Scientist: The target is an archaeal ferrous iron transporter FeoA-like domain-containing protein: MLMPLAMLPPCRRAFVKNILGGRGLIRRLTELGFTPDAEVHVFKSSPGPILVSVRGSRVAIGWGVAMKILVEVVE

The starting nanobody, numbered sequentially, is: QWQLVESGGGLVQAGGSLRLSCTASGFLSRIAIIGWYRQTAGNEREWVAFISRGGDAVYADSVKGRFTISRDNAKNTVYLQMNSLKPEDTAVYYCAAKSAFSRYPSWGQGTPVTVSS

The predicted pose of the binder on its target:
Amino acid sequence: MLMPLAMLPPCRRAFVKNILGGRGLIRRLTELGFTPDAEVHVFKSSPGPILVSVRGSRVAIGWGVAMKILVEVVE
Amino acid sequence: QWQLVESGGGLVQAGGSLRLSCTASGFLSRIAIIGWYRQTAGNEREWVAFISRGGDAVYADSVKGRFTISRDNAKNTVYLQMNSLKPEDTAVYYCAAKSAFSRYPSWGQGTPVTVSS
């Protein structure tokens, strides 16, 4: 099931499928490790940034950015 | 905790328009992201459009340019304006939302949309 990363429940396995944005956003997120089929996890949600793990690194991203990262959830 | 109620679905001819509504029982401002999925009889649930608290919106390629998502915080309501409807837009449309404090997204019960040729 495809969804924005912003919708991902904690502790679910998901893999990056696409970045919905312009070239600059794609480049920046790719440099942070959001590459095709990279595994991601959400550790914490808050009114501020979302704390995610991508390729073993912890990254804080805003809700608007997390909405633009399309992931596939697997069971 | 959250209650999401969809409305506005129905039968429409191809080329026509519909506006779906999703009303939240709590304050919409507490919802970090809200939007729409759809599911066809073939069991393919797919995302359609989402809007953030700040008003940024994203659209699936299949609806971009035809659908517009918006929010009205005073009415605790998110709208999906669907223009230039095609038979392949026929689905049950689900509202879905996640607050910053919730572990899991909330789902509406769905509203059916049928687009006839």

Colleague: All structures and effects here come from computation, not experiment.

Scientist: With F50M, V58S and K98Y, would the binder hold the target more firmly?

Colleague: No, it's predicted to hold far less firmly, so the starting design remains our reference. There, binder Phe50 and Val58 both touch target Met67, while binder Lys98 hydrogen-bonds to target Ser45. The variant can't be placed reliably, and no single edit can be blamed.

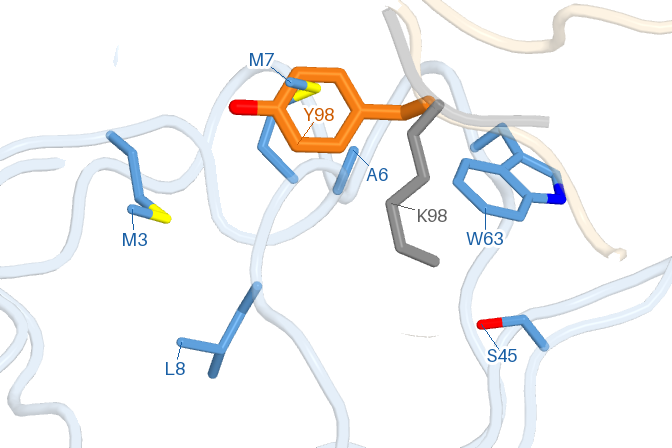
K98Y overlaid on the earlier pose near target Met7 and Ser45, with the old side chain gray, the new orange and target residues blue. Here and below, any dashes link polar atoms that lie close in one sampled model; the discussion ignores those that don't recur across predictions.

Scientist: Do K98Y, A100T and R103Y reduce binding?

Colleague: Yes, predicted binding falls sharply. In the reference, these CDR3 positions meet target Met7, Pro10, Ser45 through Pro47, and Trp63. The new pose is uncertain. Both steps replace Lys98, which makes that edit a suspect without isolating it.

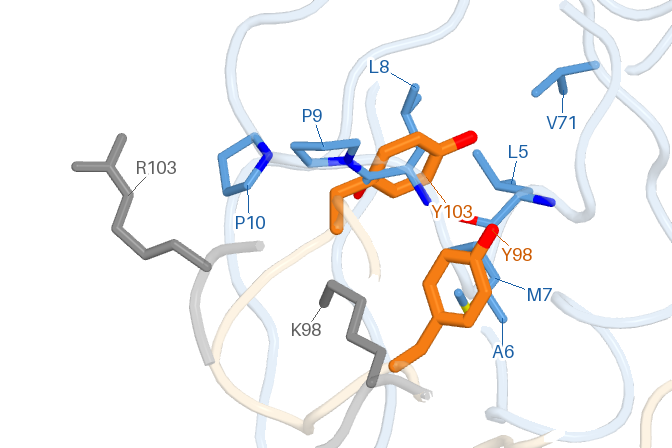
K98Y and R103Y overlaid on the earlier pose near target Met7, Pro9 and Pro10.

Scientist: Should A32L be avoided?

Colleague: Not necessarily; it's predicted to be neutral, and neutral edits aren't carried forward. This CDR1 position touches target Trp63 either way. Elsewhere, gains at target Met1, Met3 and Pro10 may offset losses that include the hydrogen bond to Ser45.

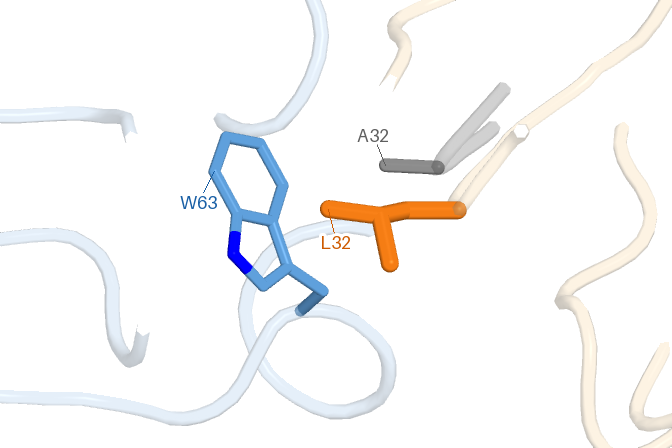
A32L beside target Trp63.

Scientist: Is binding enhanced by I33V?

Colleague: No, modelled binding is essentially unaltered. One carbon shorter, valine loses target Trp63 but still rests against Ala6, Met7 and Met67. A compact, branched side chain seems sufficient for this hydrophobic patch.

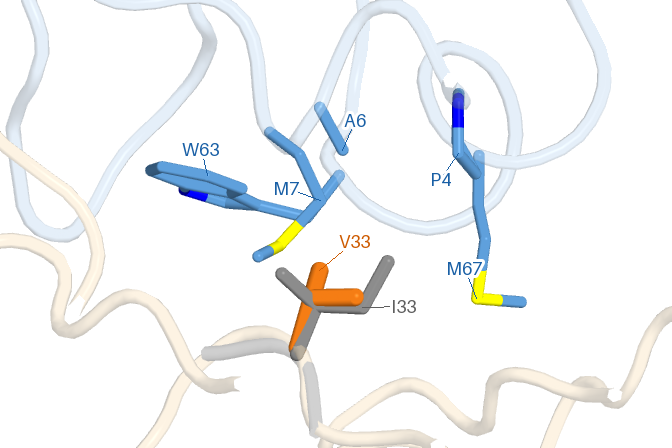
I33V among target Ala6, Met7, Trp63 and Met67.

Scientist: Would A32F give a firmer hold?

Colleague: No, the expected hold is about the same. Phenylalanine keeps target Trp63 and also reaches Pro47, but the extra contact brings no clear benefit.

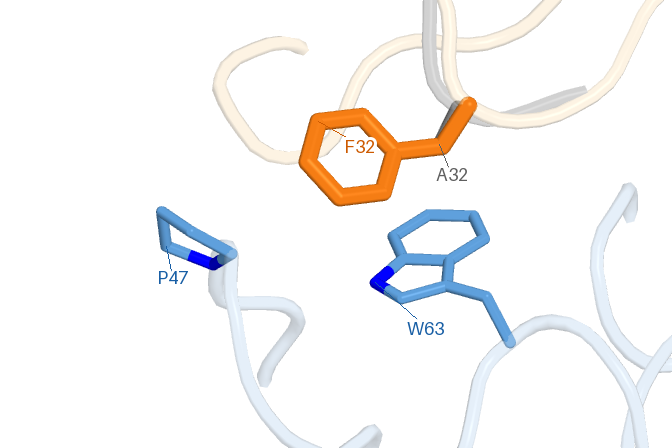
A32F beside target Pro47 and Trp63.

Scientist: Does R103W reduce binding?

Colleague: No, predicted binding holds. This CDR3 arginine lies against target Pro10, and tryptophan extends that contact to Phe43 and Lys44. Again, covering more surface isn't enough to displace the reference.

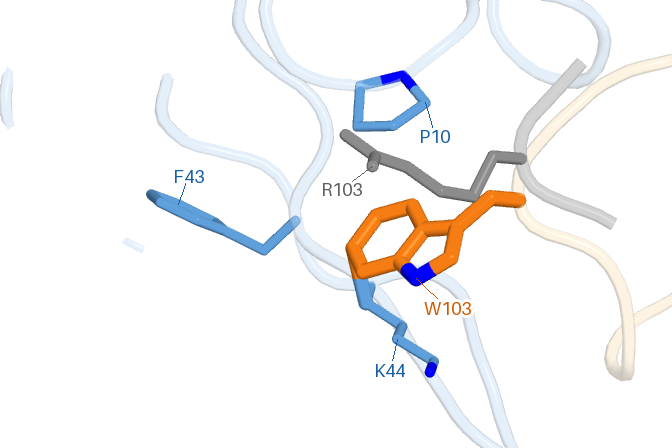
R103W near target Pro10, Phe43 and Lys44.

Scientist: Should A32P with A100Y be avoided?

Colleague: No, the pair boosts predicted binding and becomes the reference. Like the alanines they replace, binder Pro32 touches target Trp63, and binder Tyr100 meets target Ser46, Pro47 and Trp63. Binder Glu44 also gains a hydrogen bond to the backbone of target Met1. Proline may stiffen CDR1 while tyrosine covers the target's rings more fully, but their contributions can't be separated.

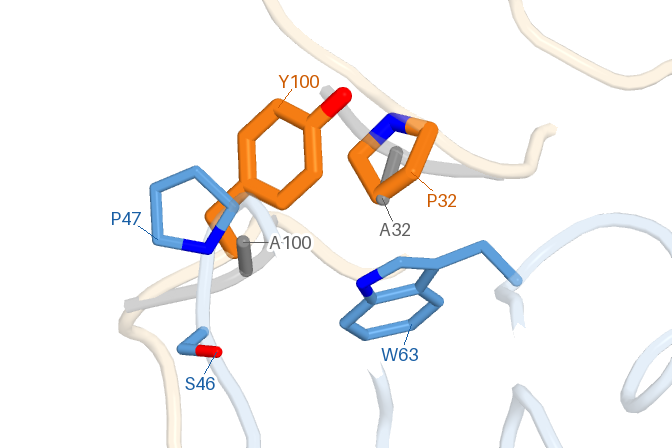
A100Y and A32P around target Ser46, Pro47 and Trp63.

Scientist: Is binding enhanced by F50W?

Colleague: No, it's predicted to be diminished. Phe50, in CDR2, sits against target Pro4, Met7 and Met67. Tryptophan adds target Leu70 and a hydrogen bond to Met67's backbone, but gives up Met7. The smaller ring probably fits between the methionines better, and it stays.

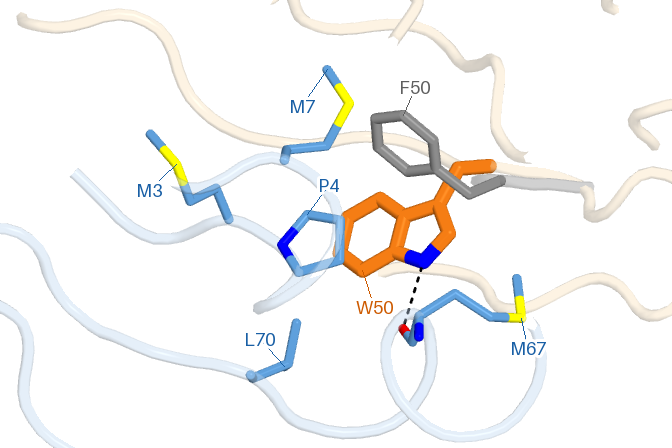
F50W among target Pro4, Met7, Met67 and Leu70.

Scientist: With P32M, D56Y and V58I, would the binder hold on more firmly?

Colleague: No, about as firmly as before in the predictions. Binder positions 32 and 58 keep their partners, while Tyr56 trades aspartate's salt bridge to target Lys68 for simple packing. Gains and losses may cancel, and the reference stands.

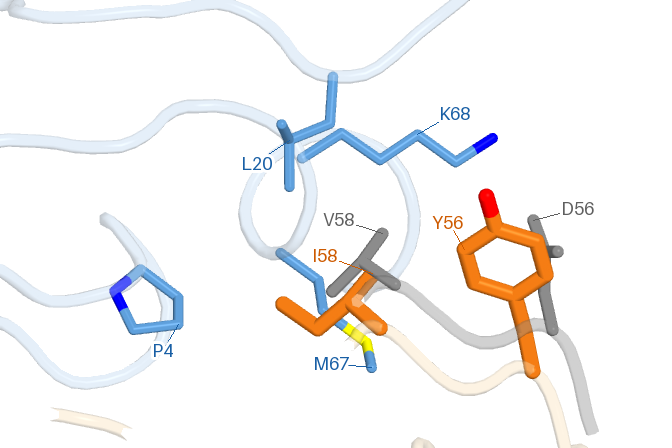
V58I and D56Y near target Leu20, Met67 and Lys68.

Scientist: Do I33V, F50Y and A97D reduce binding?

Colleague: Yes, computed binding drops steeply, with no dependable pose. In the reference, binder Ile33 and Phe50 press against target Met7, which binder Ala97 only grazes. I33V was neutral earlier, so bringing a hydroxyl or a charge near this greasy patch is the likelier problem.

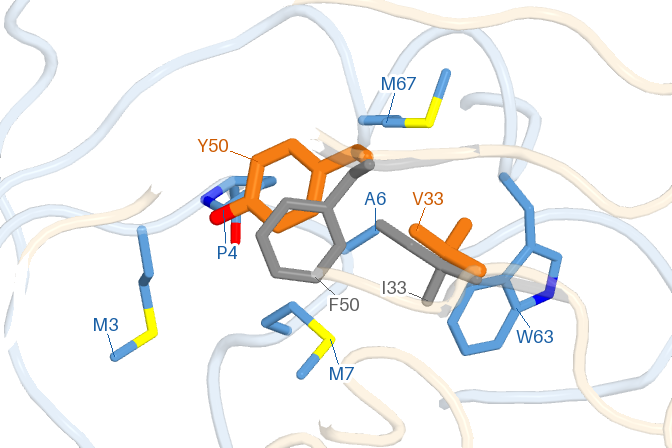
I33V and F50Y overlaid on the earlier pose near target Pro4, Met7 and Met67.

Scientist: Should I33Y be avoided?

Colleague: Yes, predicted binding drops greatly. Binder Ile33 nestles among target Pro4, Ala6, Met7, Trp63 and Met67. Tyrosine is probably too bulky for that space, though its own placement is too uncertain to show this.

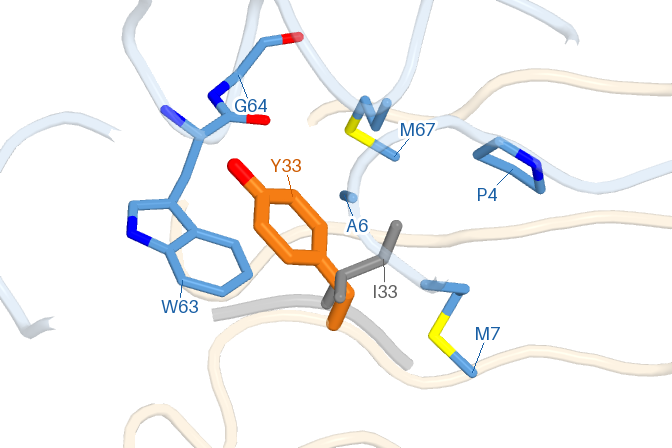
I33Y near target Ala6, Met7, Trp63 and Met67.

Scientist: Is binding enhanced by K98V with Y100F?

Colleague: No, modelled binding is greatly diminished. Binder Val98 touches target Met7 and Trp63 but can't make lysine's hydrogen bond to Ser45. Binder Phe100, lacking the hydroxyl, loses target Ser46. These serines may prefer polar partners, although either edit could account for the drop.

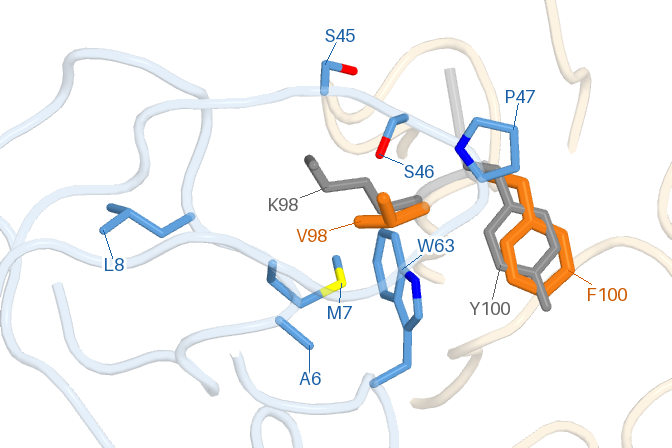
Y100F and K98V near target Met7, Ser45, Ser46 and Trp63.

Scientist: Would D56Q, K98H and S99Y give a firmer hold?

Colleague: No, a far weaker one is predicted, without a trustworthy pose. The edits remove the charge paired with target Lys68 and the lysine bonded to target Ser45, and add bulk where serine just brushes target Trp63. Every variant replacing binder Lys98 has fared much worse, though always with other edits present.

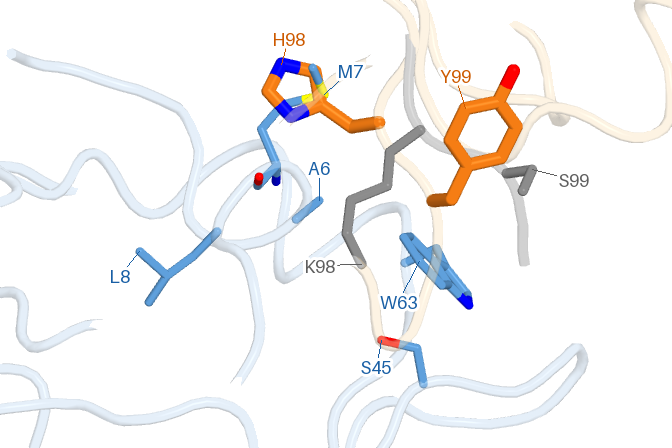
K98H and S99Y overlaid on the earlier pose near target Met7, Ser45 and Trp63.

Scientist: Does V58I alone reduce binding?

Colleague: No, it increases predicted binding and joins the reference. This CDR2 position still touches target Leu20 and Met67, and the extra carbon plausibly packs more snugly against them. Its earlier companions, P32M and D56Y, apparently masked the benefit.

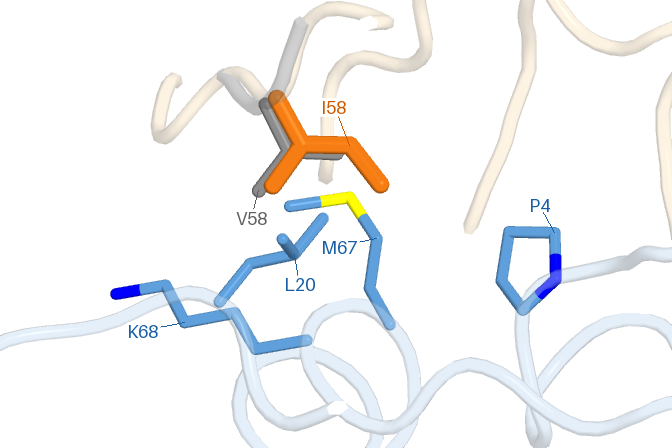
V58I beside target Leu20 and Met67.

Scientist: Should the combination of P32T, I58T and R103W be avoided?

Colleague: Yes, expected binding falls a long way. Binder Thr32 keeps target Trp63 and binder Trp103 reaches target Pro10 and Lys44, but the smaller, polar Thr58 loses target Leu20. Binder Ile33 and Phe50 also shed contacts. Looser hydrophobic packing is a plausible cause, though no edit is isolated.

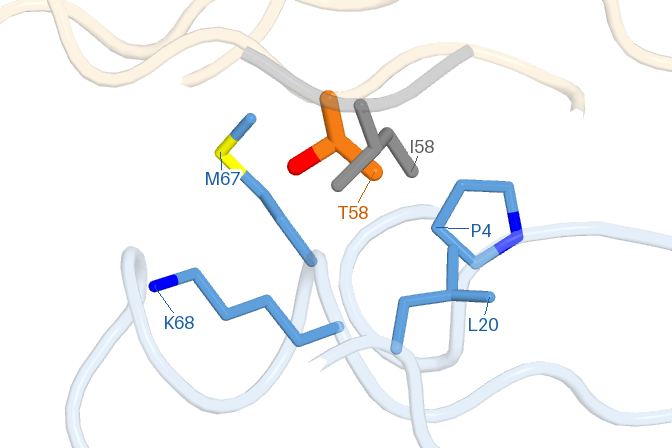
I58T beside target Leu20 and Met67.

Scientist: Is binding enhanced by I33Y with A96V?

Colleague: No, it's predicted to be much diminished. Binder Tyr33 meets target Gly64 and Met67, abandoning Pro4, Ala6, Met7 and Trp63, and the salt bridge to Lys68 disappears. Binder Val96, like alanine, only skims target Met7. This again suggests that tyrosine doesn't fit at 33.

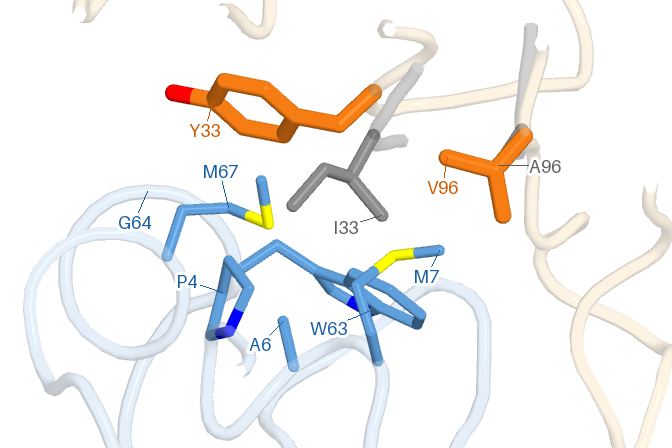
I33Y and A96V near target Met7, Gly64 and Met67.

Scientist: With P32L, S52H and F101A, would the binder hold more firmly?

Colleague: No, about as firmly, as modelled. Binder Leu32 keeps target Trp63, and binder His52 adds target Trp63 and Gly64 to serine's contact with Met67. Against that, binder Ala101 lets go of target Pro47, and the hydrogen bond to target Ser45 is lost. So that bond alone may not explain the apparent value of binder Lys98. The reference is unchanged.

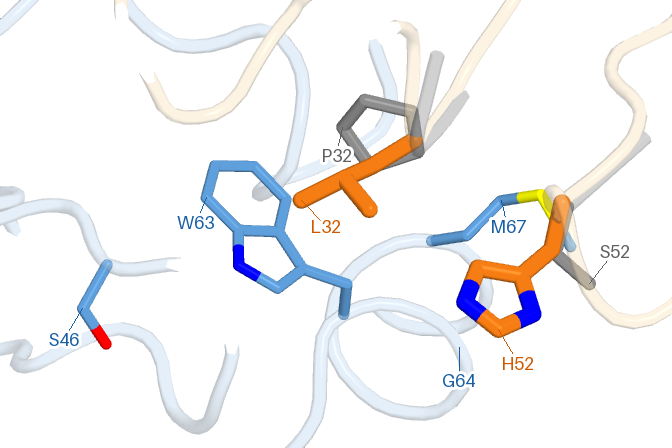
S52H and P32L near target Trp63, Gly64 and Met67.

Scientist: Do I33V, S52D and A96L reduce binding?

Colleague: No, they increase predicted binding, and all are kept. Binder Leu96 makes real contact with target Met7, which alanine hardly reached. Binder Val33 gives up target Pro4 but retains its other partners, and binder Asp52 touches target Gly64 as well as Met67. Elsewhere, binder Tyr37 gains target Met3, while binder Pro105 loses target Met7. A shorter residue at 33 may complement a longer one at 96, but the credit belongs to the set.

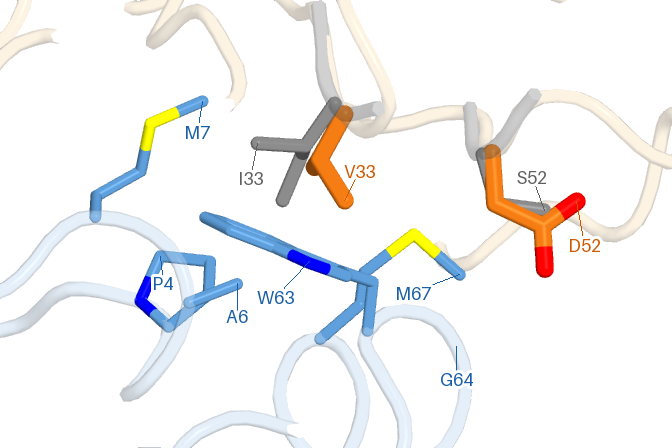
I33V and S52D near target Met7, Trp63, Gly64 and Met67.

Scientist: Which design is best overall?

Colleague: That last one, predicted to bind far better than the start. It carries A32P, I33V, S52D, V58I, A96L and A100Y: QWQLVESGGGLVQAGGSLRLSCTASGFLSRIPVIGWYRQTAGNEREWVAFIDRGGDAIYADSVKGRFTISRDNAKNTVYLQMNSLKPEDTAVYYCLAKSYFSRYPSWGQGTPVTVSS

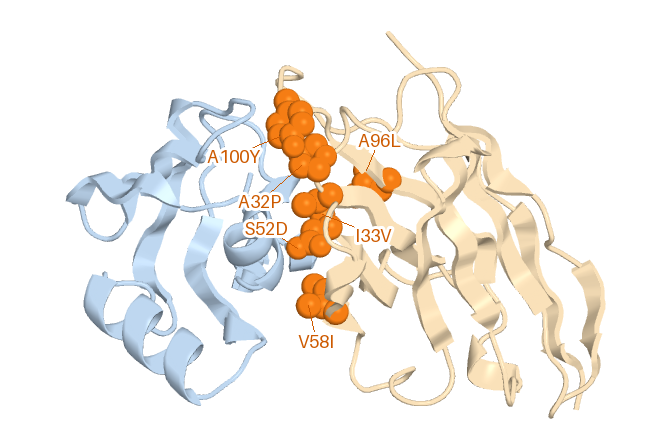
The final complex, with the target pale blue, the binder pale orange and side chains that differ from the start as orange spheres.

Scientist: What does this target want from a binder?

Colleague: The predictions favor closely fitted hydrophobic side chains around target Met7, Leu20 and Met67. On the binder, that means valine or isoleucine at 33, phenylalanine at 50 and isoleucine at 58, the only gain traced to a single edit. Leu96 and Asp52 are favored in combination with Val33. Framework Tyr37, Trp47 and Trp107 extend the interface over target Met1, Met3, Leu20 and Leu70.

Around target Pro47 and Trp63, the predictions favor binder Pro32 together with Tyr100. They also support keeping binder Lys98 by target Ser45 and, more tentatively, binder Asp56 opposite target Lys68.

They argue against tyrosine at binder position 33, tryptophan at 50, and combinations that put small polar residues at 58. Extra bulk alone at 32 or 103 brings no predicted gain, so fit appears to matter more than added contact.